# Fitting an antibody to an SseB N-terminal domain

The surface this antibody Fv covers is a mix of helices, strands and loops on a bacterial SseB protein N-terminal domain-containing protein. The structures and outcomes here all come from computation, and experiments might show something different.

Target: MFEPENSLEALMQAAAKDPGVAPAFYQALLETEIYVLTPEAAMKPGRRRSLKFQEKINIATVEFQGMKWHPAFTSKKRISDYVKEPETCLGAAARNLFEMLPDSNFWLNPLSECQKPLPASEIALLMNGKIFETLKKTR

Starting design: VH: EVQLVESGGGLVQPGGSLRLSCAASGFTLFFPAVHWVRQAPGKGLEWVAYIWPFSGQTSYADSVKGRFTISADTSKNTAYLQMNSLRAEDTAVYYCARDIGFDNFPGTFDYWGQGTLVTVSS VL: DIQMTQSPSSLSASVGDRVTITCRASQSTNKFLAWYQQKPGKAPKLLIYSGRRLSSGVPSRFSGSGSGTDFTLTISSLQPEDFATYYCQQHASESLTFGQGTKVEIK

This is the structural model for those sequences.
Amino acid sequence: MFEPENSLEALMQAAAKDPGVAPAFYQALLETEIYVLTPEAAMKPGRRRSLKFQEKINIATVEFQGMKWHPAFTSKKRISDYVKEPETCLGAAARNLFEMLPDSNFWLNPLSECQKPLPASEIALLMNGKIFETLKKTR
Amino acid sequence: EVQLVESGGGLVQPGGSLRLSCAASGFTLFFPAVHWVRQAPGKGLEWVAYIWPFSGQTSYADSVKGRFTISADTSKNTAYLQMNSLRAEDTAVYYCARDIGFDNFPGTFDYWGQGTLVTVSS
Amino acid sequence: DIQMTQSPSSLSASVGDRVTITCRASQSTNKFLAWYQQKPGKAPKLLIYSGRRLSSGVPSRFSGSGSGTDFTLTISSLQPEDFATYYCQQHASESLTFGQGTKVEIK
């Protein structure tokens, strides 16, 4: 059974049952810290890691339905549920991850009871605010 | 309240073309992917194609690739299936179906139209 | 394509019986599997999605189980209105495929 770890997960679960919650979920998502996997980002002892993104950090992808997706997680518990071995991760507000990885697909909590695909085109509408205009029309 | 209404079916000769329409109401044809699923008389269900209207992302069954084109016009809240080079085995009732949406990948059909019959015969 | 094989092709059962239909995929579908009910002359109706999630308005006597390649639809106590053909369908690949169907006749 899926038990929310935070308010974003609670909104995500609620939005899956009630489309009227989707705007609140999207607003919260942009400002909420989510995690992506960085399997080759070992840290040297005693050093803080730079977040200079493209040239230094490989962010994991998986292939599904003929597309590449970045697994992303709404809490560290969801990482533990997904990976077999401990993995390093990068946490940032989702807005920042979407800016760092433009035109990329994300998959929140892959294979879990409370998952959400985020295709790049949906993210673009989220980032420019047009998704909220579209959601008003369904009402 | 959610409705999907197919139209454009009929009798057509082999090698001919038809364009099916799927008019949606009760929801905005933007987020939910829209599918075409067909059923030959007395046979099972066969998925044909889908489109995600917000992205234009499409996928096709191997049996129709290169012959059928799915599209959507969000301003008219309508999806289309252009069927070219029709064959006898394309004879079926064609259903338009809506994806369940928000928290899933395409491929789960929560609302279906009543279907439109396409008959490909000399 | 992922091939979906349903078993049995047909069955007869009495009202109140527990009915089990299986679906086997040629490759793993993880949890990306749905079940549909179709009555004669009607469009299909979604029963179960994501392997085990009950669609809105579907009676709780319907349940789905399994993951990967082997999935099961169970009707815990068959009712007269459950006479129909049942289809499994995967959406784990670019092409979506249905099982061949299982006809349930009430005796």

Numbering runs sequentially along each chain, without an antibody scheme. Antibody residues are marked heavy or light, and all others belong to the target.

At the start, CDR-H3 sets heavy F102 against helical A15, A16, F25 and Y26, and heavy F105 against F64, Q65, W69, W107 and P117. CDR-H1 lies along I131 to T138, CDR-H2 meets P119 and E122, and the light chain reaches F64, Q65, W107, L111 and E113. Each trial mutates the working design, the best so far, and is compared with it.

## Trial 1

If heavy T28→N, F30→Y and S55→D and light S93→P are made, does predicted binding suffer?

Result: Yes, it suffers. Heavy T28 and F30 originally rest on T138 and T134, while both serines only graze the target. The variant cannot be placed reliably, so neither the added polarity nor the proline can be singled out.

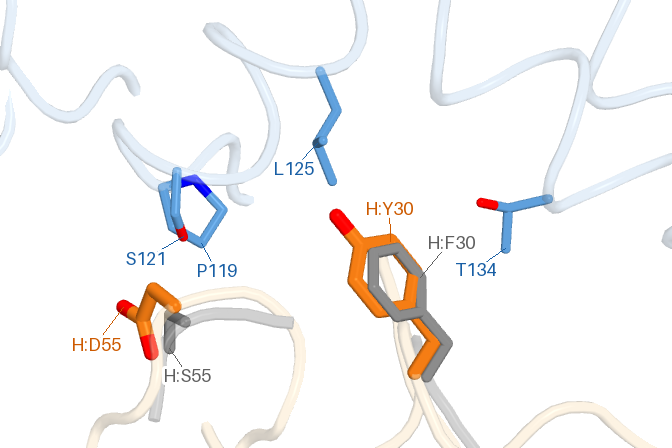
Heavy F30→Y and S55→D on the earlier pose near P119, S121, L125 and T134, with old side chains gray, new ones orange and target residues blue. In every panel, a dashed line is a polar contact in that particular model; only those that persist from model to model count as bonds in the text.

## Trial 2

Can heavy F30→W and P106→A with light N30→L and F32→W be regarded as beneficial?

Result: No, they are predicted to be highly detrimental, and no dependable pose emerges. Light F32 fits against F64, W107 and L111, where tryptophan may be too large. Losing heavy P106, whose backbone hydrogen-bonds to Q65, could also loosen CDR-H3.

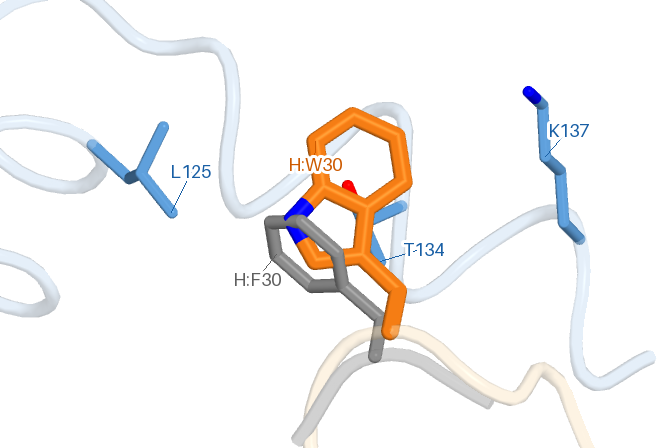
Heavy F30→W on the earlier pose, beside L125, T134 and K137.

## Trial 3

What is the predicted binding consequence of heavy F30→I?

Result: Negligible. The phenylalanine lies on T134, whereas isoleucine leans on T138. Heavy F54 gains I131, and light K31 loses its hydrogen bond to the L111 backbone. This position seems not to need a ring, and the working design stays unchanged.

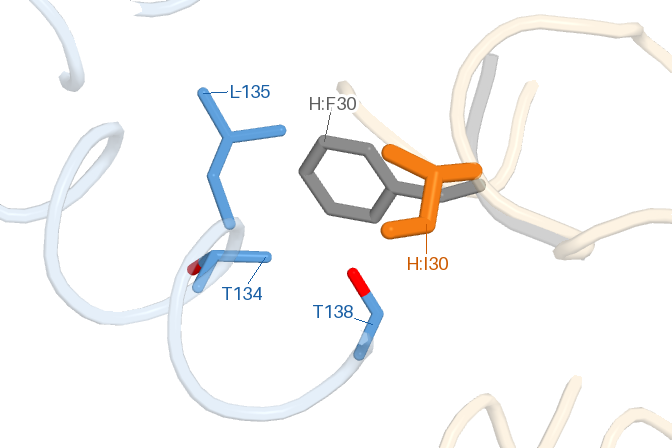
Heavy F30→I near T134, L135 and T138, with the old binder laid onto the new pose.

## Trial 4

How does light A92→F bind compared with the working design?

Result: More weakly, by prediction. Alanine only brushes F64 and Q65, while the new residue presses on F64 and forms a backbone-to-backbone hydrogen bond with Q65. However, light N30 loses L111. The ring may displace its neighbours, costing more than it gains.

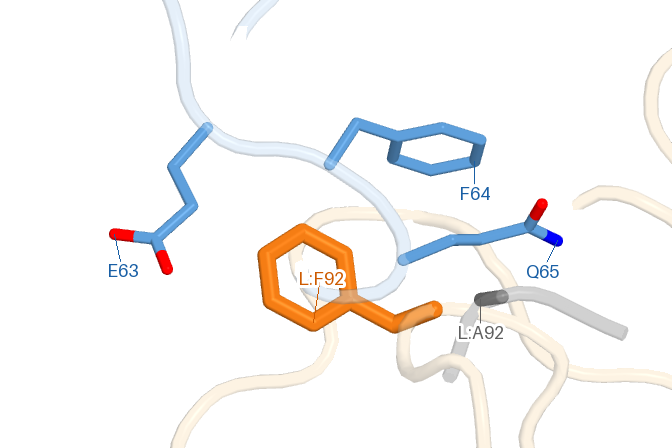
Light A92→F beside E63, F64 and Q65.

## Trial 5

Where does heavy N104→P stand in predicted binding?

Result: Far behind, with its placement uncertain. The asparagine hardly reaches P117, so lost contact explains little. Proline restricts the backbone and removes its amide hydrogen, which may distort the loop carrying heavy F102 and F105.

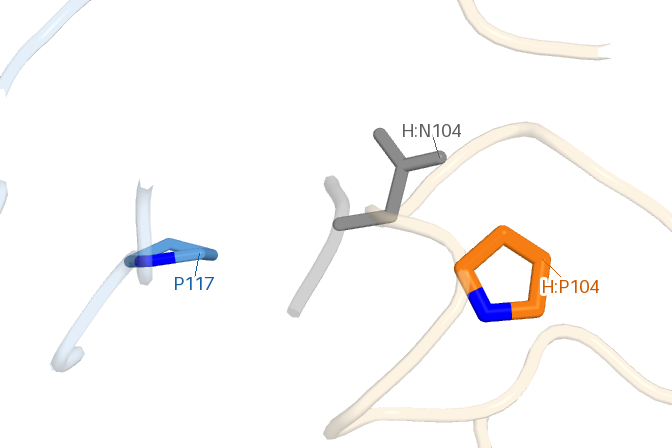
Heavy N104→P on the earlier pose, next to P117.

## Trial 6

Would heavy F105→L hurt predicted binding?

Result: Yes, it would. Leucine keeps F64 and W107 and picks up Q115, but gives up Q65, W69 and P117. Heavy F102 also loses Y26 and its backbone hydrogen bond to K116, and light N30 loses L111. A flat ring apparently fills this aromatic patch better than a smaller, branched side chain.

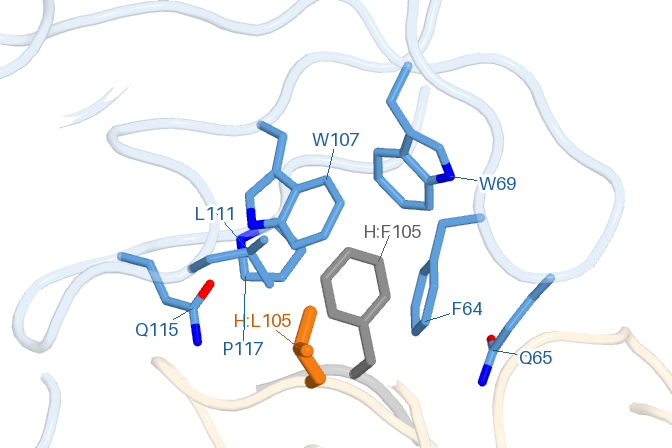
Heavy F105→L among F64, Q65, W69, W107, Q115 and P117.

## Trial 7

Is it beneficial to combine heavy F30→W, W52→H and S55→D with light A92→L?

Result: No, predicted binding falls sharply, and the pose is unresolved. Histidine shrinks the ring that rests on P119, and aspartate brings negative charge near E122. Either could matter, as could the added bulk at the other positions.

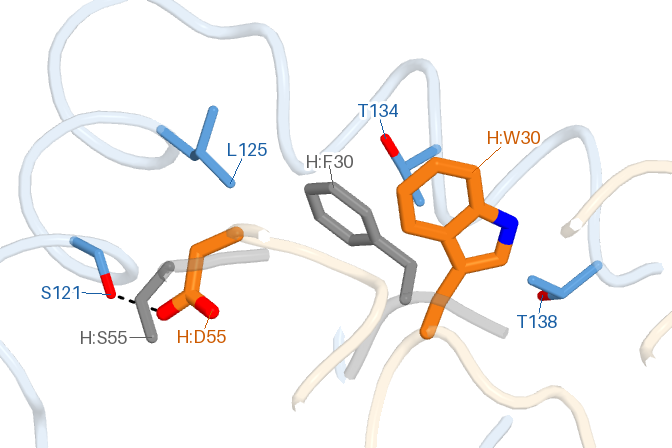
Heavy F30→W and S55→D near S121, L125, T134 and T138.

## Trial 8

What, does heavy F30→N do to predicted binding?

Result: Little. Asparagine keeps the contact with T134 and adds a hydrogen bond to it, while heavy F31 loses L135. Since polar and nonpolar replacements fare alike, this position appears permissive. The mutation is not kept.

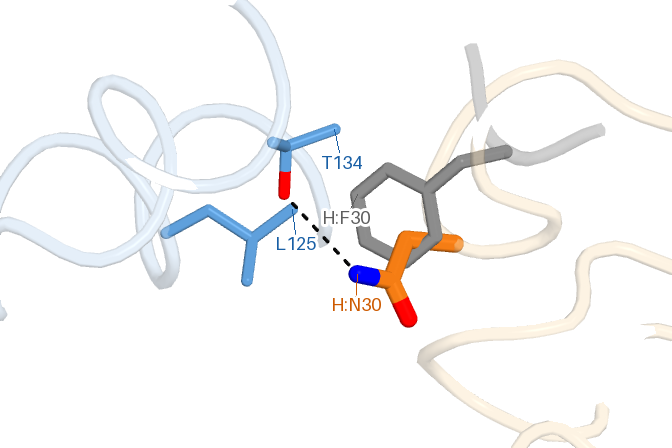
Heavy F30→N beside L125 and T134.

## Trial 9

How does a variant with heavy F102→W and F105→L and light H91→Y and S93→N compare with the working design?

Result: It is expected to bind about as well, and is not adopted. Tryptophan extends to A22 but drops the backbone hydrogen bond to K116, and leucine loses Q65. Light Y91 preserves the backbone bond to Q65, which light N93 still only skims. Because the leucine alone does worse, something in this set probably compensates.

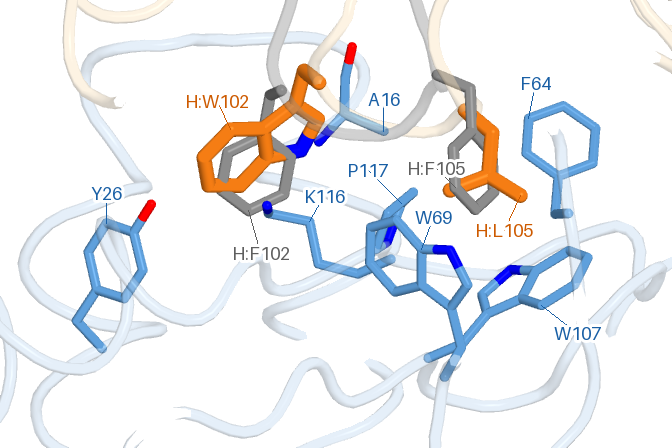
Heavy F102→W and F105→L with A16, Y26, F64, W69, W107, K116 and P117.

## Trial 10

Where do heavy F30→I, S55→I, F102→W and D103→G together leave predicted binding?

Result: Ahead, and this becomes the working design. Heavy I55 lies against P119, S121 and E122, where serine merely grazed S121. Heavy W102 adds A22 and exchanges the backbone bond to K116 for a hydrogen bond to Y26. Heavy G103 gives up the aspartate's contact with A16, heavy I30 touches only lightly, and heavy F54 gains I131. Fuller nonpolar coverage is a plausible explanation, though no single mutation can claim the credit.

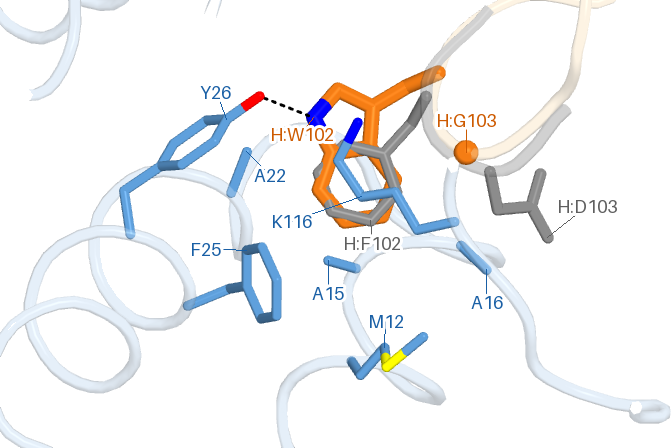
Heavy F102→W and D103→G near M12, A15, A16, A22, F25, Y26 and K116.

## Trial 11

If heavy F105→N joins light F32→I, H91→N and A92→G, does predicted binding suffer?

Result: No, it holds roughly steady, but in a different pose. Heavy N105 leaves the aromatic patch and just reaches A16, light I32 moves to D18, and light N91 and G92 make no lasting contact. The tie therefore says little about what the original pose tolerates, and the working design stands.

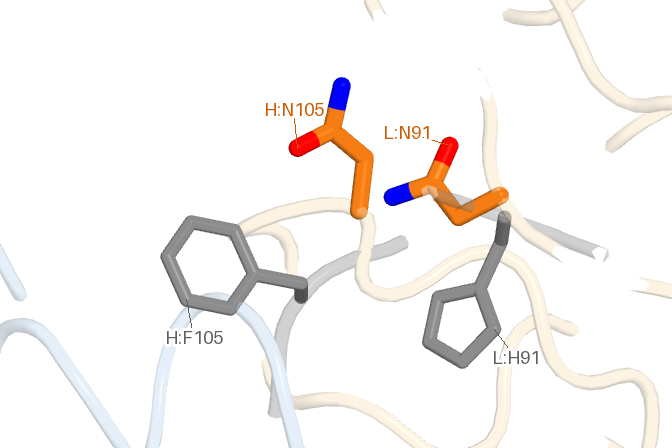
Heavy F105→N and light H91→N, with the old binder laid onto the new pose and no target residue near enough to draw.

## Trial 12

Can heavy N104→K be regarded as beneficial?

Result: No, it is predicted to be inconsequential and is not retained. Lysine skims P117, as asparagine does, and also A16. Tolerance of this long, charged side chain supports the idea that proline's problem here is the backbone.

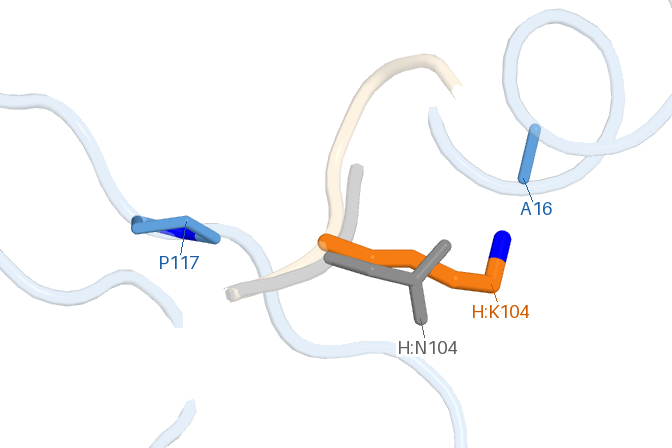
Heavy N104→K beside A16 and P117.

## Trial 13

Which word sums up the predicted effect of heavy T28→S, F31→W and F105→N with light E94→N?

Result: Decline, and a steep one, with no trustworthy pose. The mutations alter contacts with L135 and T138 (heavy F31) and Q65 (light E94). Removing the heavy F105 ring from its patch is a likely contributor, but is not isolated here.

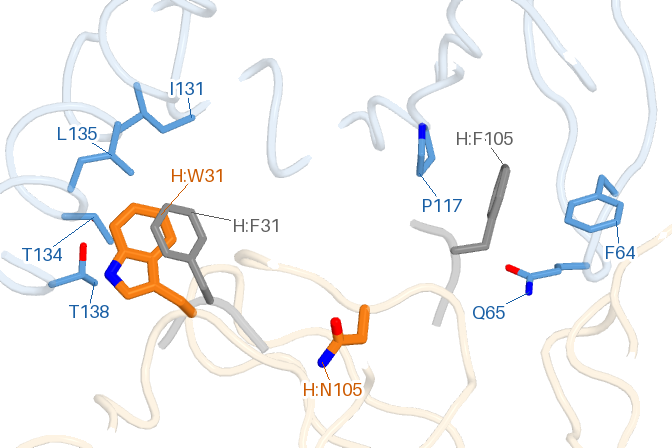
Heavy F31→W and F105→N on the earlier pose, with F64, Q65, P117, L135 and T138.

## Trial 14

How well does a variant with heavy V34→M, W52→S, W102→F and F105→S bind?

Result: Far more weakly than the working design, by prediction, and its position is unclear. Heavy V34 has no stable target contact, but the other mutations shrink or remove rings facing P119, Y26 and W107. Their combined loss may leave too little nonpolar surface.

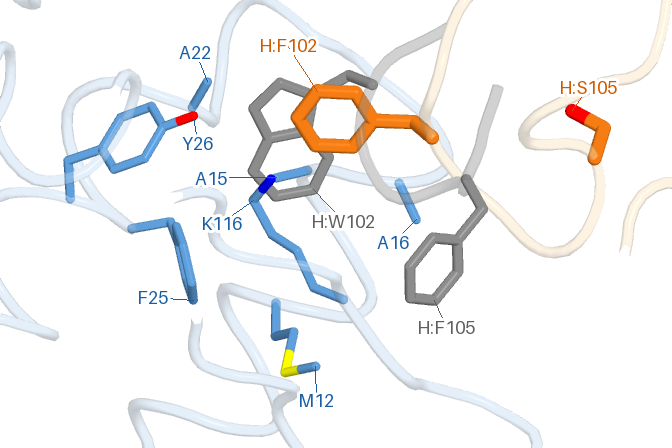
Heavy W102→F and F105→S on the earlier pose, with A15, A16, A22, F25, Y26 and K116.

## Trial 15

Where does heavy F105→Q stand relative to the working design?

Result: Far behind in predicted binding, without a credible pose. This time the position is tested alone. A flexible, polar amide is presumably a poor substitute for a ring among F64, W69, W107 and P117.

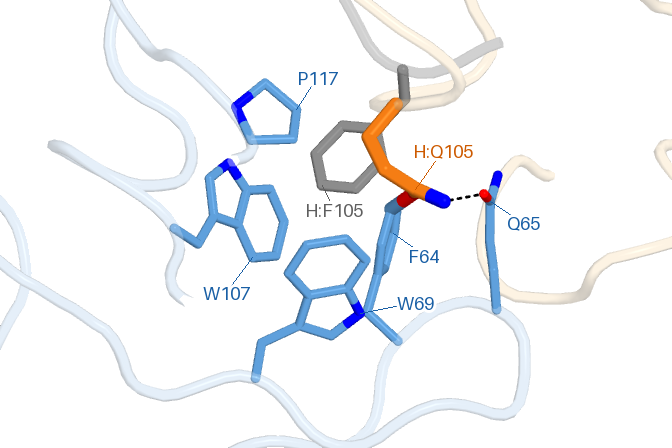
Heavy F105→Q with F64, Q65, W69, W107 and P117.

## Trial 16

Would predicted binding suffer from heavy T28→V, W52→R and G103→S with light S93→Q?

Result: Yes, severely, and the antibody cannot be placed with confidence. Arginine replaces the ring on P119 with a charge, and serine may restrict a backbone that glycine leaves flexible near K116. The other positions touch only lightly, but the cause remains unassigned.

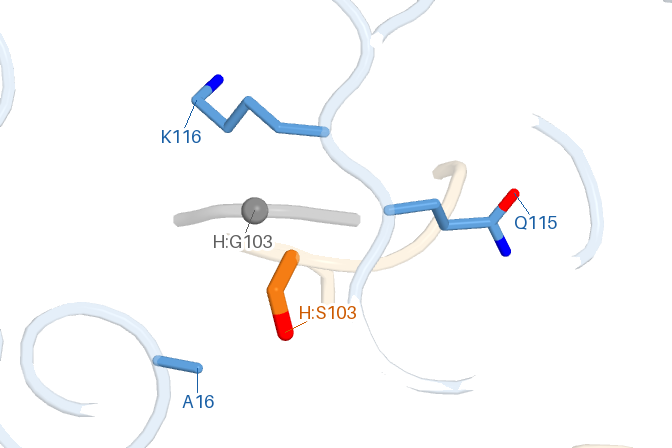
Heavy G103→S on the earlier pose, near A16, Q115 and K116.

## Trial 17

Can heavy F31→D be regarded as beneficial?

Result: Yes, it is predicted to be beneficial and is carried forward. Phenylalanine rests on L135 and T138, whereas aspartate makes no persistent contact. Heavy F54 takes over L135, while heavy W52 loses P119 and heavy P106 loses its bond to Q65. Removing one ring may let another settle better, though the contacts do not fully explain the gain.

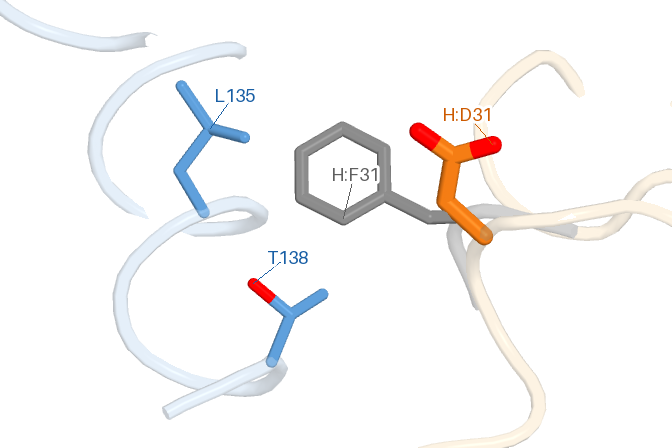
Heavy F31→D beside L135 and T138.

## The final design

The best design overall carries heavy F30→I, F31→D, S55→I, F102→W and D103→G, with the light chain unchanged. Its predicted binding is far better than that of the starting design, and confidence in the modelled interface is moderate.

Final design: VH: EVQLVESGGGLVQPGGSLRLSCAASGFTLIDPAVHWVRQAPGKGLEWVAYIWPFIGQTSYADSVKGRFTISADTSKNTAYLQMNSLRAEDTAVYYCARDIGWGNFPGTFDYWGQGTLVTVSS VL: DIQMTQSPSSLSASVGDRVTITCRASQSTNKFLAWYQQKPGKAPKLLIYSGRRLSSGVPSRFSGSGSGTDFTLTISSLQPEDFATYYCQQHASESLTFGQGTKVEIK

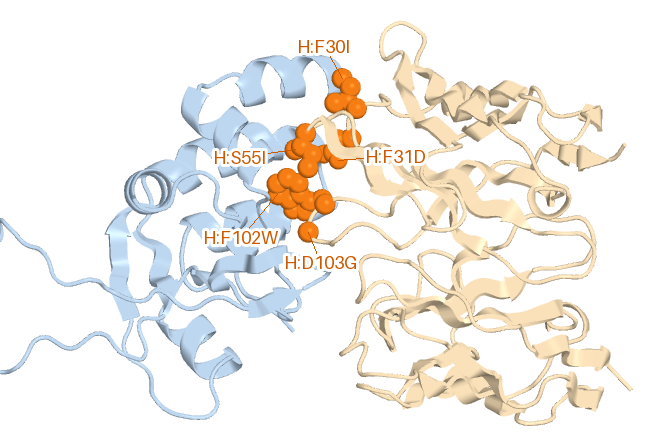
The whole final complex, with the target pale blue, the binder pale orange and side chains that differ from the start as orange spheres.

## What this target wants

The predictions favor a pair of aromatic anchors in CDR-H3. Heavy 105 has the clearest preference, for phenylalanine against F64, W69, W107 and P117. Heavy 102 sets a large ring against A15, A16, F25 and Y26, with tryptophan also reaching A22.

In CDR-H2, nonpolar side chains complete the modelled interface: heavy F54 covers E122, I131, T134 and L135, and heavy I55 covers P119 to E122. On the light chain, F32 lies against F64, W107 and L111, K31 hydrogen-bonds to the L111 backbone, and the H91 backbone bonds to Q65.

Heavy 30 accepts isoleucine or asparagine, and heavy 31 does better with aspartate than phenylalanine. The predictions disfavor proline at heavy 104, a bulky ring at light 92 and, in this pose, smaller or polar side chains at heavy 105.